Shaping an antibody against a DUF3168 protein

The target is a DUF3168 domain-containing protein from Microbacteriaceae, and the sequence used here may be just one domain of it. The binder is an antibody Fv, the paired variable domains of a heavy and a light chain. All structures and outcomes below come from computation, and none has been measured in an experiment.

Target sequence: MPGVELASVDELVYGFLSARVPVPVRTVVPASRPASFVRAWRTGGTTLNRVLDEPIVTVQAWASTAAEAEEIARLCHFAFLNEYTAMPLVRGVETVAGPYSDPDPDSQSPRYSLSVRMRVRAG

Starting antibody: VH: EVQLVESGGGLVQPGGSLRLSCAASGFTFGDYIMHWVRQAPGKGLEWVASIRPEDRYTSYADSVKGRFTISADTSKNTAYLQMNSLRAEDTAVYYCARPGGPRDSDTPLKFVMAYWGQGTLVTVSS VL: DIQMTQSPSSLSASVGDRVTITCRASQSVLFLLAWYQQKPGKAPKLLIYSADKLQSGVPSRFSGSRSGTDFTLTISSLQPEDFATYYCQQAFKPPYTFGQGTKVEIK

In silico complex, binder last:
């Protein structure tokens, strides 16, 4: 039998965050924006070989105020650091950038961002 | 129509075990985070546990961690609460609850208990 | 854990009175606050979600408001069926804690 392919990081992170944060989770900014939401997607990292992947995931928390965006971002960060074992085959998580203010350059909408690096093994 | 029916409550001695069931109907079970909430006689409400059936992510109140296990079987549209090492303070009516919206809803309702079962009484006494 | 403190613990009111119940969160819960009504021997019933949104089928005499971490449930004109216990609950992060309850009694 051939080995199991590396999982879609975007789908893995979507499932993980959407179970833990109270606001909608998306991989792209929707045309009709909710008042508050989280965007999370793979923005980089290294696929070291066919059985080991080290993705970098960026999380953006969008909200009506910067204070609310920060609280949502901190909740996502906490979930990654403390609950990552809920993601199949994820063996570790470390912070690349902690939550920081990152207003949307086009709309100036309040937004906080963070990035983590994950260690993911093929199943 | 949304229905939630709890079962499995009863009288049990301290240190004993019970398994509660929550049979669900009227919605796509796997789309919703399911919750257990309890109420001791004459007391307020206490959240106990939550599960997302698809990825089986769980969370628990500190008072039950290590003793209770929430689980779900999407093929039977049923959530379960396995209660071990029961104590007198676990005596309560146990409710299952479904949130106001599915996990991926644009409205943040997944931890708001919109639908409740009738409850099942668990009595822990010698 | 986020503590939810309701005030008052109980109150007595007459039919037609305006009733106000408050709930304070020990830290930010954003707008993610729900209110429930419970009558003896029955399961709780959701009244308000997202601090100020009325659940379907709930009479318009019920309303909710938020100021920072302080939340208010208002019954504009109390009816006989409104004598019950009311709970707030934060829906922001686990544990999804409830307030201790406010009993509304006739008198």
């Amino acid at each position: 039998m051939p080995g199991v392919e590396l999982a879609s990081v975007d789908e893995l992170v979507y499932g993980f965050l959407s179970a833990r944060v109270p606001v909608p989770v998306r991989t792209v900014v929707p045309a009709s924006r909710p008042a508050s939401f989280v965007r999370a997607w793979r923005t980089g990292g290294t696929t070291l070989n066919r059985v080991l992947d080290e993705p970098i995931v960026t999380v953006q928390a969008w909200a009506s105020t910067a204070a609310e965006a920060e609280e949502i971002a901190r909740l996502c960060h906490f979930a990654f650091l403390n609950e990552y074992t809920a993601m199949p085959l994820v063996r570790g998580v470390e912070t690349v950038a902690g939550p920081y203010s990152d207003p949307d350059p086009d709309s100036q909408s309040p937004r906080y961002s963070l990035s983590v690096r994950m260690r993911v093994r093929a199943g | 129509e949304v229905q939630l029916v709890e079962s499995g409550g009863g009288l049990v001695q301290p240190g004993g075990s019970l398994r509660l069931s929550c049979a669900a109907s009227g919605f796509t079970f796997g789309d919703y985070i399911m919750h257990w909430v309890r109420q001791a006689p004459g007391k307020g409400l206490e959240w106990v546990a939550s599960i997302r059936p698809e990825d089986r992510y769980t969370s628990y109140a500190d008072s039950v961690k290590g003793r209770f296990t929430i689980s779900a079987d999407t093929s039977k549209n049923t959530a379960y609460l396995q209660m071990n090492s029961l104590r007198a303070e676990d005596t309560a009516v146990y409710y299952c609850a479904r949130p106001g919206g599915p996990r991926d809803s644009d409205t943040p309702l997944k931890f708001v208990m919109a639908y409740w079962g009738q409850g099942t009484l668990v009595t822990v006494s010698s | 854990d986020i503590q939810m403190t309701q005030s008052p613990s109980s109150l007595s009111a007459s039919v037609g009175d305006r009733v106000t119940i408050t709930c304070r969160a020990s830290q930010s819960v954003l707008f993610l606050l729900a209110w429930y009504q419970q009558k003896p021997g029955k399961a709780p019933k959701l009244l308000i979600y997202s601090a100020d949104k009325l659940q379907s089928g709930v009479p318009s005499r019920f309303s909710g408001s938020r100021s920072g971490t302080d939340f208010t449930l208002t019954i504009s004109s109390l009816q006989p069926e409104d004598f019950a216990t009311y709970y707030c609950q934060q829906a922001f992060k686990p544990p999804y804690t409830f307030g201790q309850g406010t009993k509304v009694e006739i008198k």

The site centres on a helix carrying Tyr14 to Arg20 and the loop that follows, Val21 to Arg26. Beside these lie a helical surface with Glu68, Glu71, Ile72 and Leu75, and a patch from Ala86 to Pro88.

Antibody residues carry the prefix H: for heavy or L: for light, and residues without a prefix belong to the target. Numbering runs sequentially along each chain. Each trial edits the parent, the best design so far, and is judged against it.

Trial 1. What happens on changing H:tyrosine 57 to phenylalanine and L:lysine 93 to arginine? The tyrosine, in CDR-H2, rests on Ala86, and the lysine, in CDR-L3, lies against Leu75.

Result: The pair comes out ahead in the prediction and becomes the parent. H:Phe57 nestles among Leu12, Gly15, Phe16, Ala86, Met87 and Pro88, while L:Arg93 stays on Leu75. Nearby, L:Tyr96 gains a hydrogen bond to the Arg20 backbone. Losing the hydroxyl probably lets the ring settle into a nonpolar patch, though either edit could contribute.

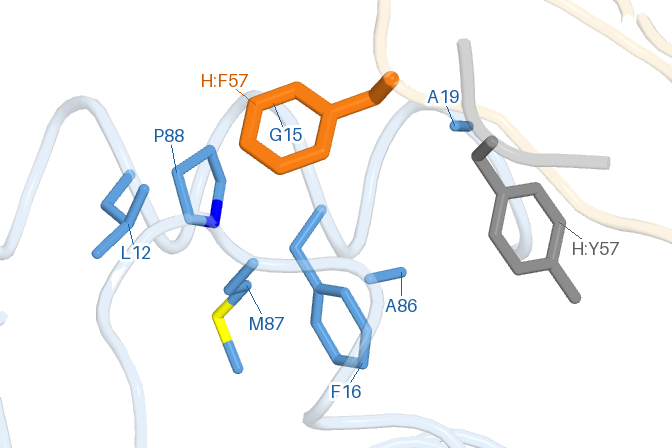
H:tyrosine 57 to phenylalanine beside Phe16, Ala86, Met87 and Pro88, with the old side chain gray, the new one orange and target residues blue. Only one of the repeated predictions is pictured each time, with dashes for its possible hydrogen bonds; the description keeps to bonds found in a majority of the models.

Trial 2. How does L:alanine 91 to tyrosine fare? This small CDR-L3 residue only grazes Pro22.

Result: It scores below the parent and is dropped. The tyrosine makes no more of Pro22, and the antibody shifts. H:Phe57 leaves Leu12 and Gly15, and H:Arg52 approaches the like charge of Arg20. The ring may be too bulky for its present surroundings.

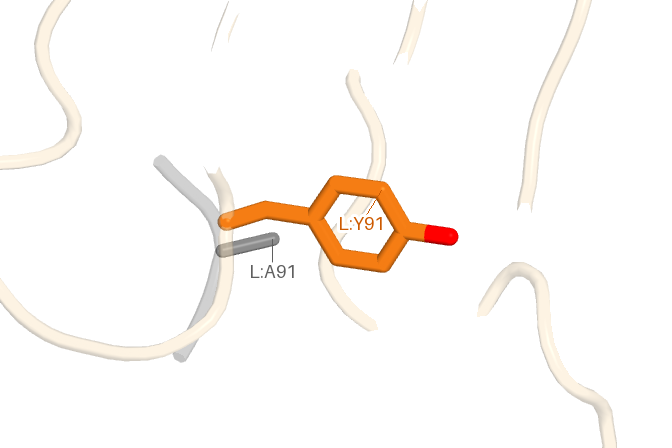
L:alanine 91 to tyrosine, with no target residue near enough to draw.

Trial 3. What follows from H:phenylalanine 111 to leucine, L:leucine 32 to tyrosine and L:glutamine 55 to histidine? The CDR-H3 phenylalanine covers Ala19 through Pro22, the CDR-L1 leucine meets Pro22, and the glutamine has no lasting contact.

Result: This set falls behind in the prediction, so the parent stays. H:Leu111 holds only Pro22, L:Tyr32 also sits on Pro22, and L:His55 remains out of contact. The light chain loses some contact with Arg20, Glu71 and Ile72. The likeliest cost is that leucine cannot span the end of the helix as a broad ring does.

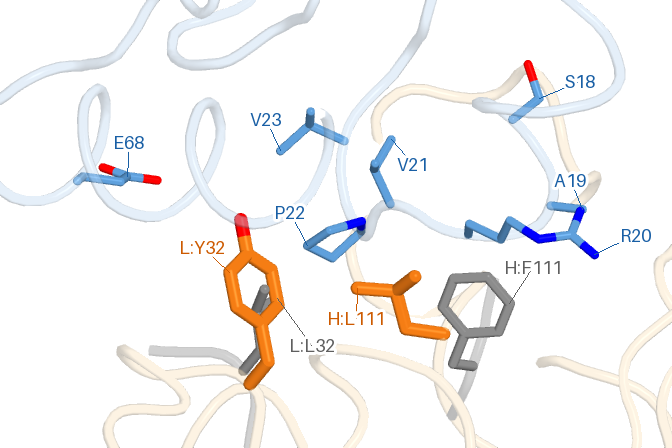
H:phenylalanine 111 to leucine and L:leucine 32 to tyrosine, shown with Ser18 through Val23 and Glu68.

Trial 4. What about H:threonine 58 to glycine with H:serine 59 to threonine? In CDR-H2, the backbone of H:Thr58 hydrogen-bonds to Arg20, which H:Ser59 brushes.

Result: The variant scores about level, and the parent is kept. Neither new residue holds a contact, and H:Phe57 slips off Leu12 and Gly15. These contacts, including the backbone bond, appear dispensable here.

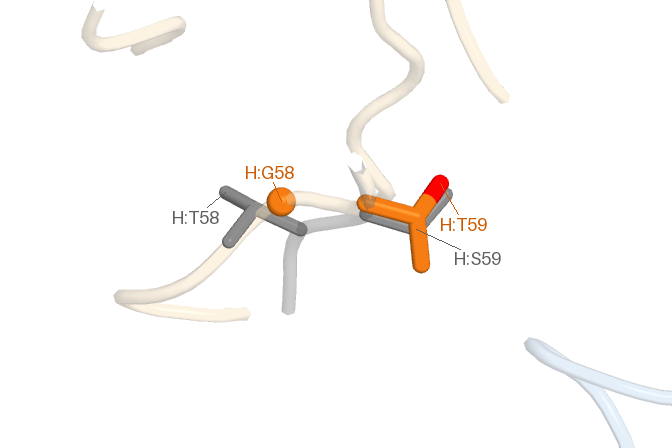
H:threonine 58 to glycine and H:serine 59 to threonine, with the old binder laid onto the new pose and no target residue in drawing range.

Trial 5. What comes of pairing H:proline 108 to aspartate with L:leucine 32 to tyrosine? The CDR-H3 proline skims Pro22 and Val23, and the leucine leans on Pro22.

Result: The design scores above the parent, and both edits carry forward. H:Asp108 lightly touches Pro22 through Pro24, L:Tyr32 keeps Pro22, and the bond from L:Tyr96 to Arg20 disappears. The contacts do not explain the gain. Aromatic rings often stack well on proline, and removing a proline may let CDR-H3 relax, but neither effect is isolated.

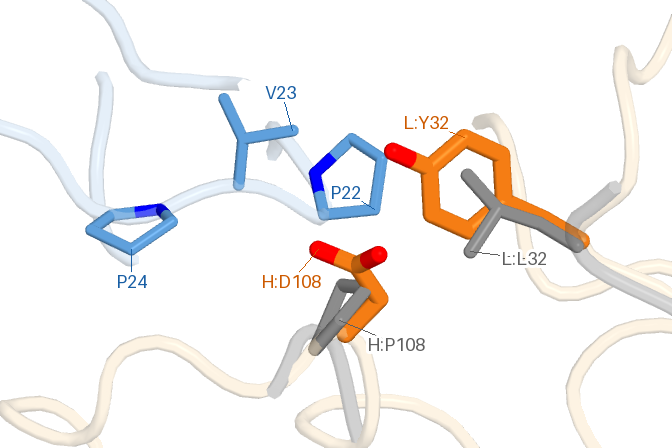
L:leucine 32 to tyrosine and H:proline 108 to aspartate beside Pro22, Val23 and Pro24.

Trial 6. What is the effect of H:threonine 58 to phenylalanine, H:aspartate 104 to asparagine and H:aspartate 106 to methionine? H:Thr58 bonds to Arg20 through its backbone. In CDR-H3, H:Asp104 hydrogen-bonds to Tyr14 and, by its backbone, to Arg26, while H:Asp106 grazes Pro24 and Pro34.

Result: The prediction puts this far behind, and it is discarded. The hydrogen bonds survive and H:Met106 settles against Pro24, Pro30 and Pro34, so the contacts give no clear cause. Removing two negative charges near the positive Arg26 may be costly, as may the bulk of H:Phe58.

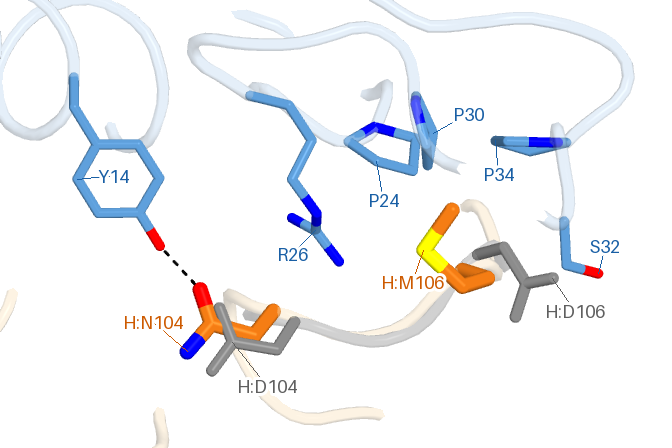
H:aspartate 106 to methionine and H:aspartate 104 to asparagine, with Tyr14, Pro24, Arg26 and Pro34 among the residues drawn.

Trial 7. How do H:phenylalanine 57 to glutamine and H:lysine 110 to histidine compare? The ring fills the patch around Phe16 and Met87. The CDR-H3 lysine lies along Pro22 and hydrogen-bonds to the backbones of Ser18, Val21 and Val23.

Result: They score below the parent and are not kept. H:Gln57 bonds to Arg20 and the Ala86 backbone but gives up Leu12, Met87 and Pro88. H:His110 makes no stable contact. Lysine's long, positive side chain suits the backbone oxygens exposed where a helix ends, and histidine probably cannot reach them. Either edit may account for the decline.

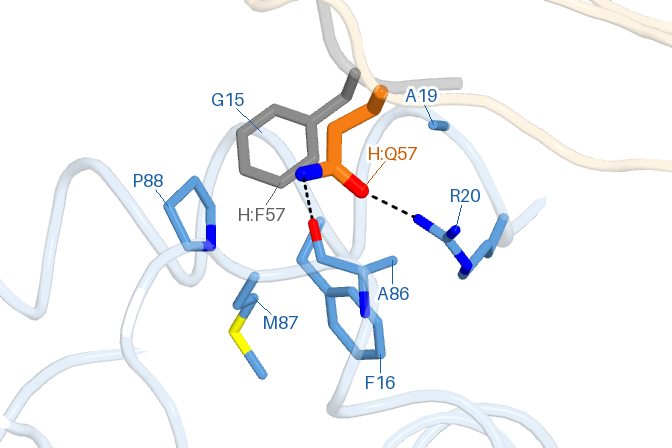
H:phenylalanine 57 to glutamine among Gly15, Phe16, Arg20, Ala86 and Met87.

Trial 8. What happens with H:phenylalanine 57 to isoleucine and H:phenylalanine 111 to isoleucine? The first ring sits by Phe16 and Met87, and the second spans Ala19 through Pro22.

Result: The variant lands far behind in the prediction and is set aside. It yields no reliable pose, so its contacts cannot be read. Isoleucine is nonpolar but smaller and branched near the backbone, suggesting that shape matters in at least one of these places.

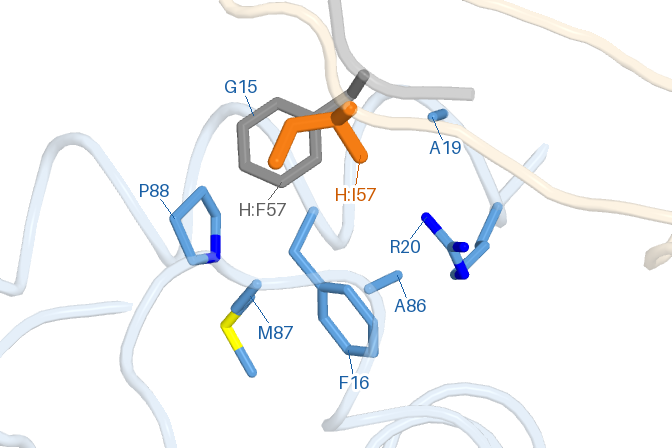
H:phenylalanine 57 to isoleucine, drawn with Phe16, Ala19, Arg20 and Met87 among its neighbours.

Trial 9. What does L:tyrosine 32 to phenylalanine do? The tyrosine rests against Pro22.

Result: The two score about the same, and tyrosine stays. L:Phe32 contacts Pro22 and Val23. Since this edit stands alone, it suggests the hydroxyl adds little.

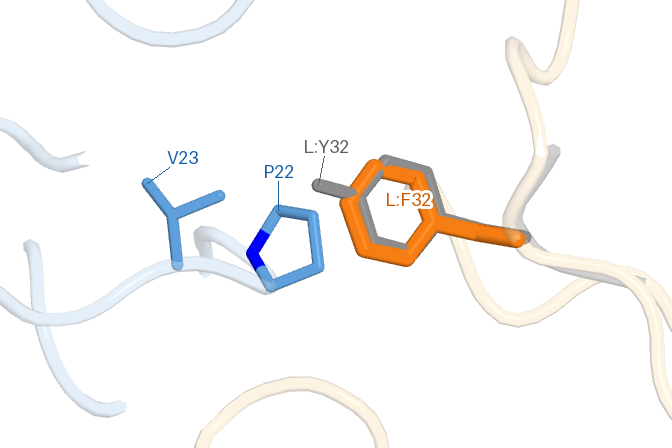
L:tyrosine 32 to phenylalanine beside Pro22 and Val23.

Trial 10. What about H:isoleucine 33 to leucine with L:tyrosine 32 to lysine? The CDR-H1 isoleucine just reaches Ser18 and Ala19, and the tyrosine lies on Pro22.

Result: The pair scores far below the parent and is dropped. H:Leu33 presses on Ala19, and L:Lys32 keeps Pro22 and adds a hydrogen bond to its backbone. These contacts do not account for the fall. Partly burying a charge where a ring sat could be expensive, although the leucine may share the blame.

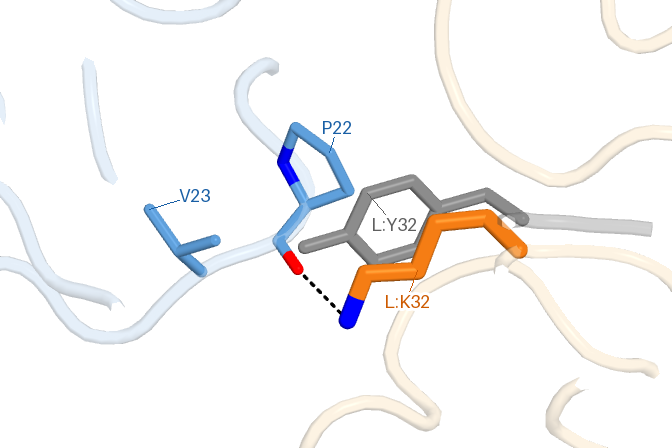
L:tyrosine 32 to lysine next to Pro22 and Val23.

Trial 11. How does L:proline 94 to isoleucine turn out? This CDR-L3 proline sits against Arg20.

Result: It comes out ahead in the prediction and becomes the parent. L:Ile94 stays on Arg20, and neighbouring L:Arg93 now reaches Phe78, while L:Phe92 leaves Pro22. Isoleucine may cover the nonpolar stem of Arg20 better, or free the loop to adjust.

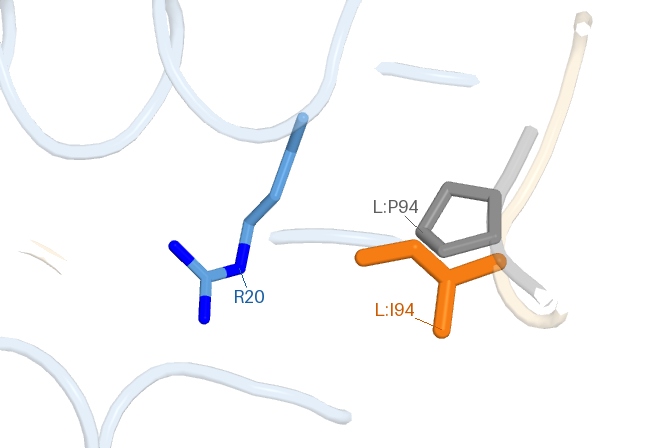
L:proline 94 to isoleucine against Arg20.

Trial 12. What follows from H:arginine 52 to glutamine, H:aspartate 55 to glutamine and H:aspartate 104 to phenylalanine? In CDR-H2, the arginine lies on Ser18 and Ala19, and H:Asp55 brushes Gly15. H:Asp104 bonds to Tyr14 and Arg26.

Result: The set scores below the parent, which is retained. All three new residues make only glancing contact, and the hydrogen bonds from H:104 vanish, although H:Asp106 forms a salt bridge with Arg26. Those lost bonds and the looser cover of the helix are both plausible causes.

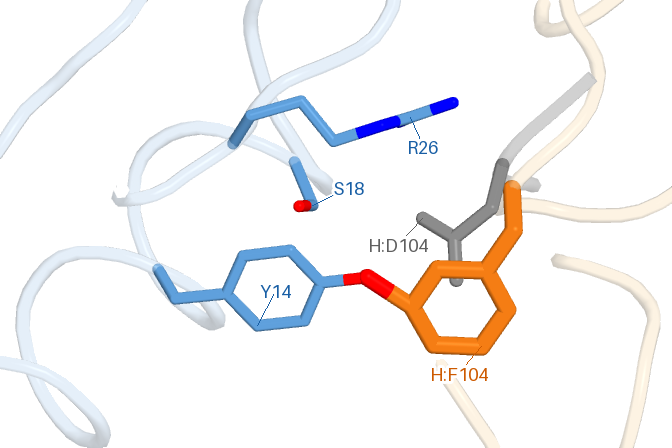
H:aspartate 104 to phenylalanine with Tyr14, Ser18 and Arg26.

Trial 13. What comes of H:methionine 113 to alanine, L:alanine 91 to tyrosine and L:tyrosine 96 to phenylalanine? The CDR-H3 methionine has no lasting target contact. L:Ala91 grazes Pro22, and L:Tyr96 grazes Ala19 and Arg20.

Result: Together they come out ahead in the prediction, and all three carry forward. L:Tyr91 still only skims Pro22, and the other two have no stable contact. The gains lie elsewhere: Arg26 takes a backbone hydrogen bond from H:Ser105 and a salt bridge from H:Asp106, and L:Phe92 returns to Pro22. The same tyrosine fell behind alone in trial 2, so context matters. Smaller neighbours may make room for it, though the parent has also changed since then.

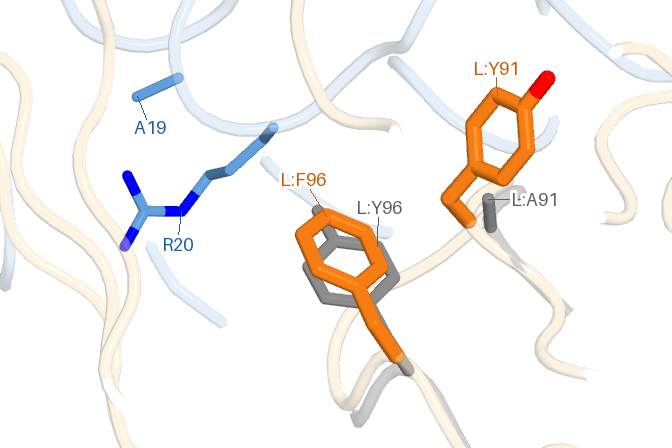
L:alanine 91 to tyrosine and L:tyrosine 96 to phenylalanine, shown with Ala19 and Arg20.

Trial 14. What is the effect of H:isoleucine 33 to phenylalanine and H:threonine 107 to aspartate? The isoleucine lightly touches Ser18, and the CDR-H3 threonine lightly touches Pro24.

Result: The prediction is essentially a tie, and the parent stays. H:Phe33 meets Ala19 as H:Arg52 moves from Ala19 to bond with Tyr14, and H:Phe57 loses Ala86. H:Asp107 remains peripheral. The gains and losses seem to cancel.

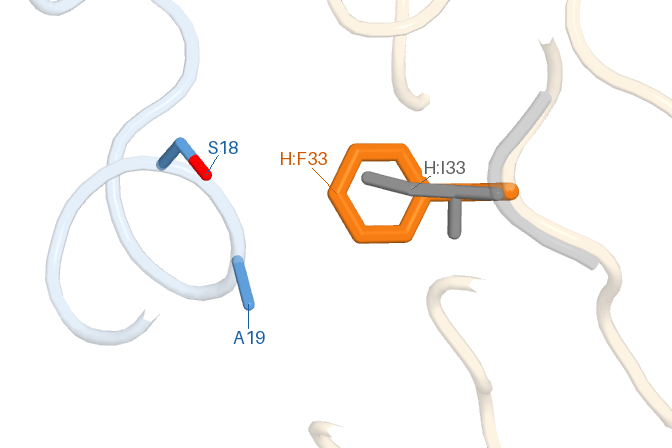
H:isoleucine 33 to phenylalanine near Ser18 and Ala19.

Trial 15. How does H:isoleucine 33 to phenylalanine fare alongside L:phenylalanine 31 to lysine and L:lysine 53 to asparagine? The isoleucine grazes Ser18, and neither light-chain residue holds a target contact.

Result: This scores about even with the parent and is not adopted. H:Phe33 covers Ser18 and Ala19, while H:Phe57 again loses Ala86, perhaps offsetting that gain. The light-chain positions stay out of contact.

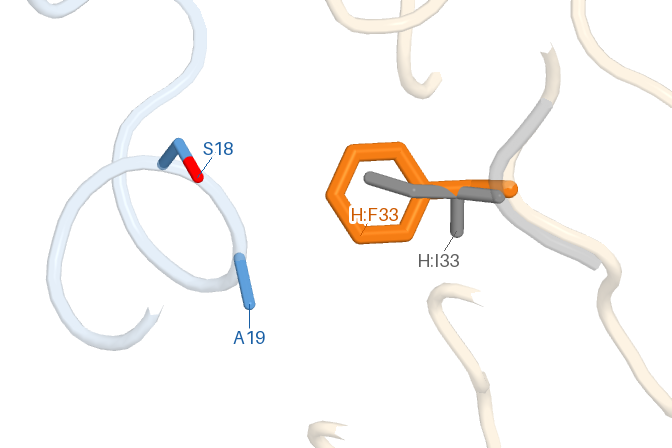
H:isoleucine 33 to phenylalanine, drawn with Ser18 and Ala19.

Trial 16. What happens with H:aspartate 55 to asparagine and H:threonine 107 to aspartate? The old residues just reach Gly15 and Pro24, respectively.

Result: The outcome is about unchanged, so the parent stands. H:Asn55 loses its light contact, H:Asp107 still brushes Pro24, and H:Arg52 gains a hydrogen bond to Tyr14. Both edited positions probably sit too near the rim for these swaps to matter.

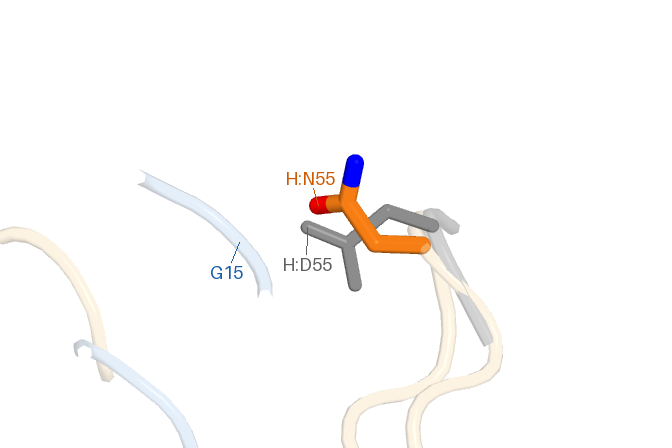
H:aspartate 55 to asparagine near Gly15.

The best design overall comes from trial 13. It scores far above the start, and its interface is predicted with confidence. It keeps the edits of trials 1, 5, 11 and 13, giving H:Phe57, H:Asp108, H:Ala113, L:Tyr32, L:Tyr91, L:Arg93, L:Ile94 and L:Phe96.

Final antibody: VH: EVQLVESGGGLVQPGGSLRLSCAASGFTFGDYIMHWVRQAPGKGLEWVASIRPEDRFTSYADSVKGRFTISADTSKNTAYLQMNSLRAEDTAVYYCARPGGPRDSDTDLKFVAAYWGQGTLVTVSS VL: DIQMTQSPSSLSASVGDRVTITCRASQSVLFYLAWYQQKPGKAPKLLIYSADKLQSGVPSRFSGSRSGTDFTLTISSLQPEDFATYYCQQYFRIPFTFGQGTKVEIK

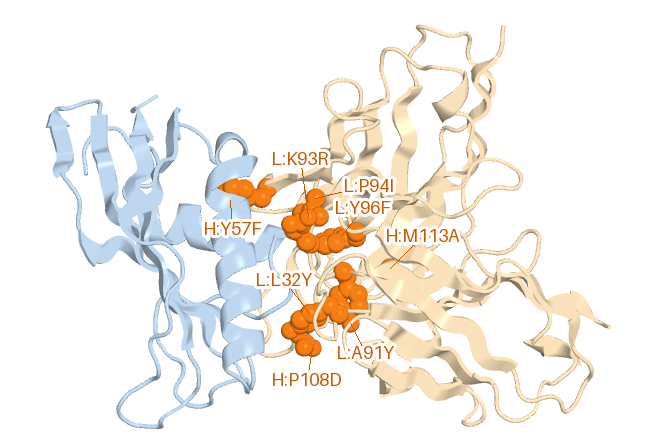
The whole final complex, with the target pale blue, the binder pale orange and side chains that differ from the start as orange spheres.

For this target, the predictions favor phenylalanine at H:57, in the patch around Phe16 and Met87, and at H:111, across Ala19 to Pro22. They favor tyrosine or phenylalanine at L:32 against Pro22, and isoleucine over proline at L:94 against Arg20. The polar anchors are H:Lys110, reaching the backbone at the helix end, and H:Asp104 and H:Asp106, facing Tyr14 and Arg26. H:Arg52 covers Ser18 and Ala19, while L:Leu30, L:Phe92 and L:Arg93 cover the surface from Glu68 to Phe78, though leucine 30 and phenylalanine 92 of that chain go unvaried.

The predictions argue against smaller side chains in place of the heavy-chain rings, histidine at H:110, lysine at L:32, and stripping the acidic residues near Arg26. These warnings come from combined edits, so each is an inference. Tyrosine at L:91 is favored only in the company of other changes, and extra contacts or hydrogen bonds do not by themselves promise stronger predicted binding.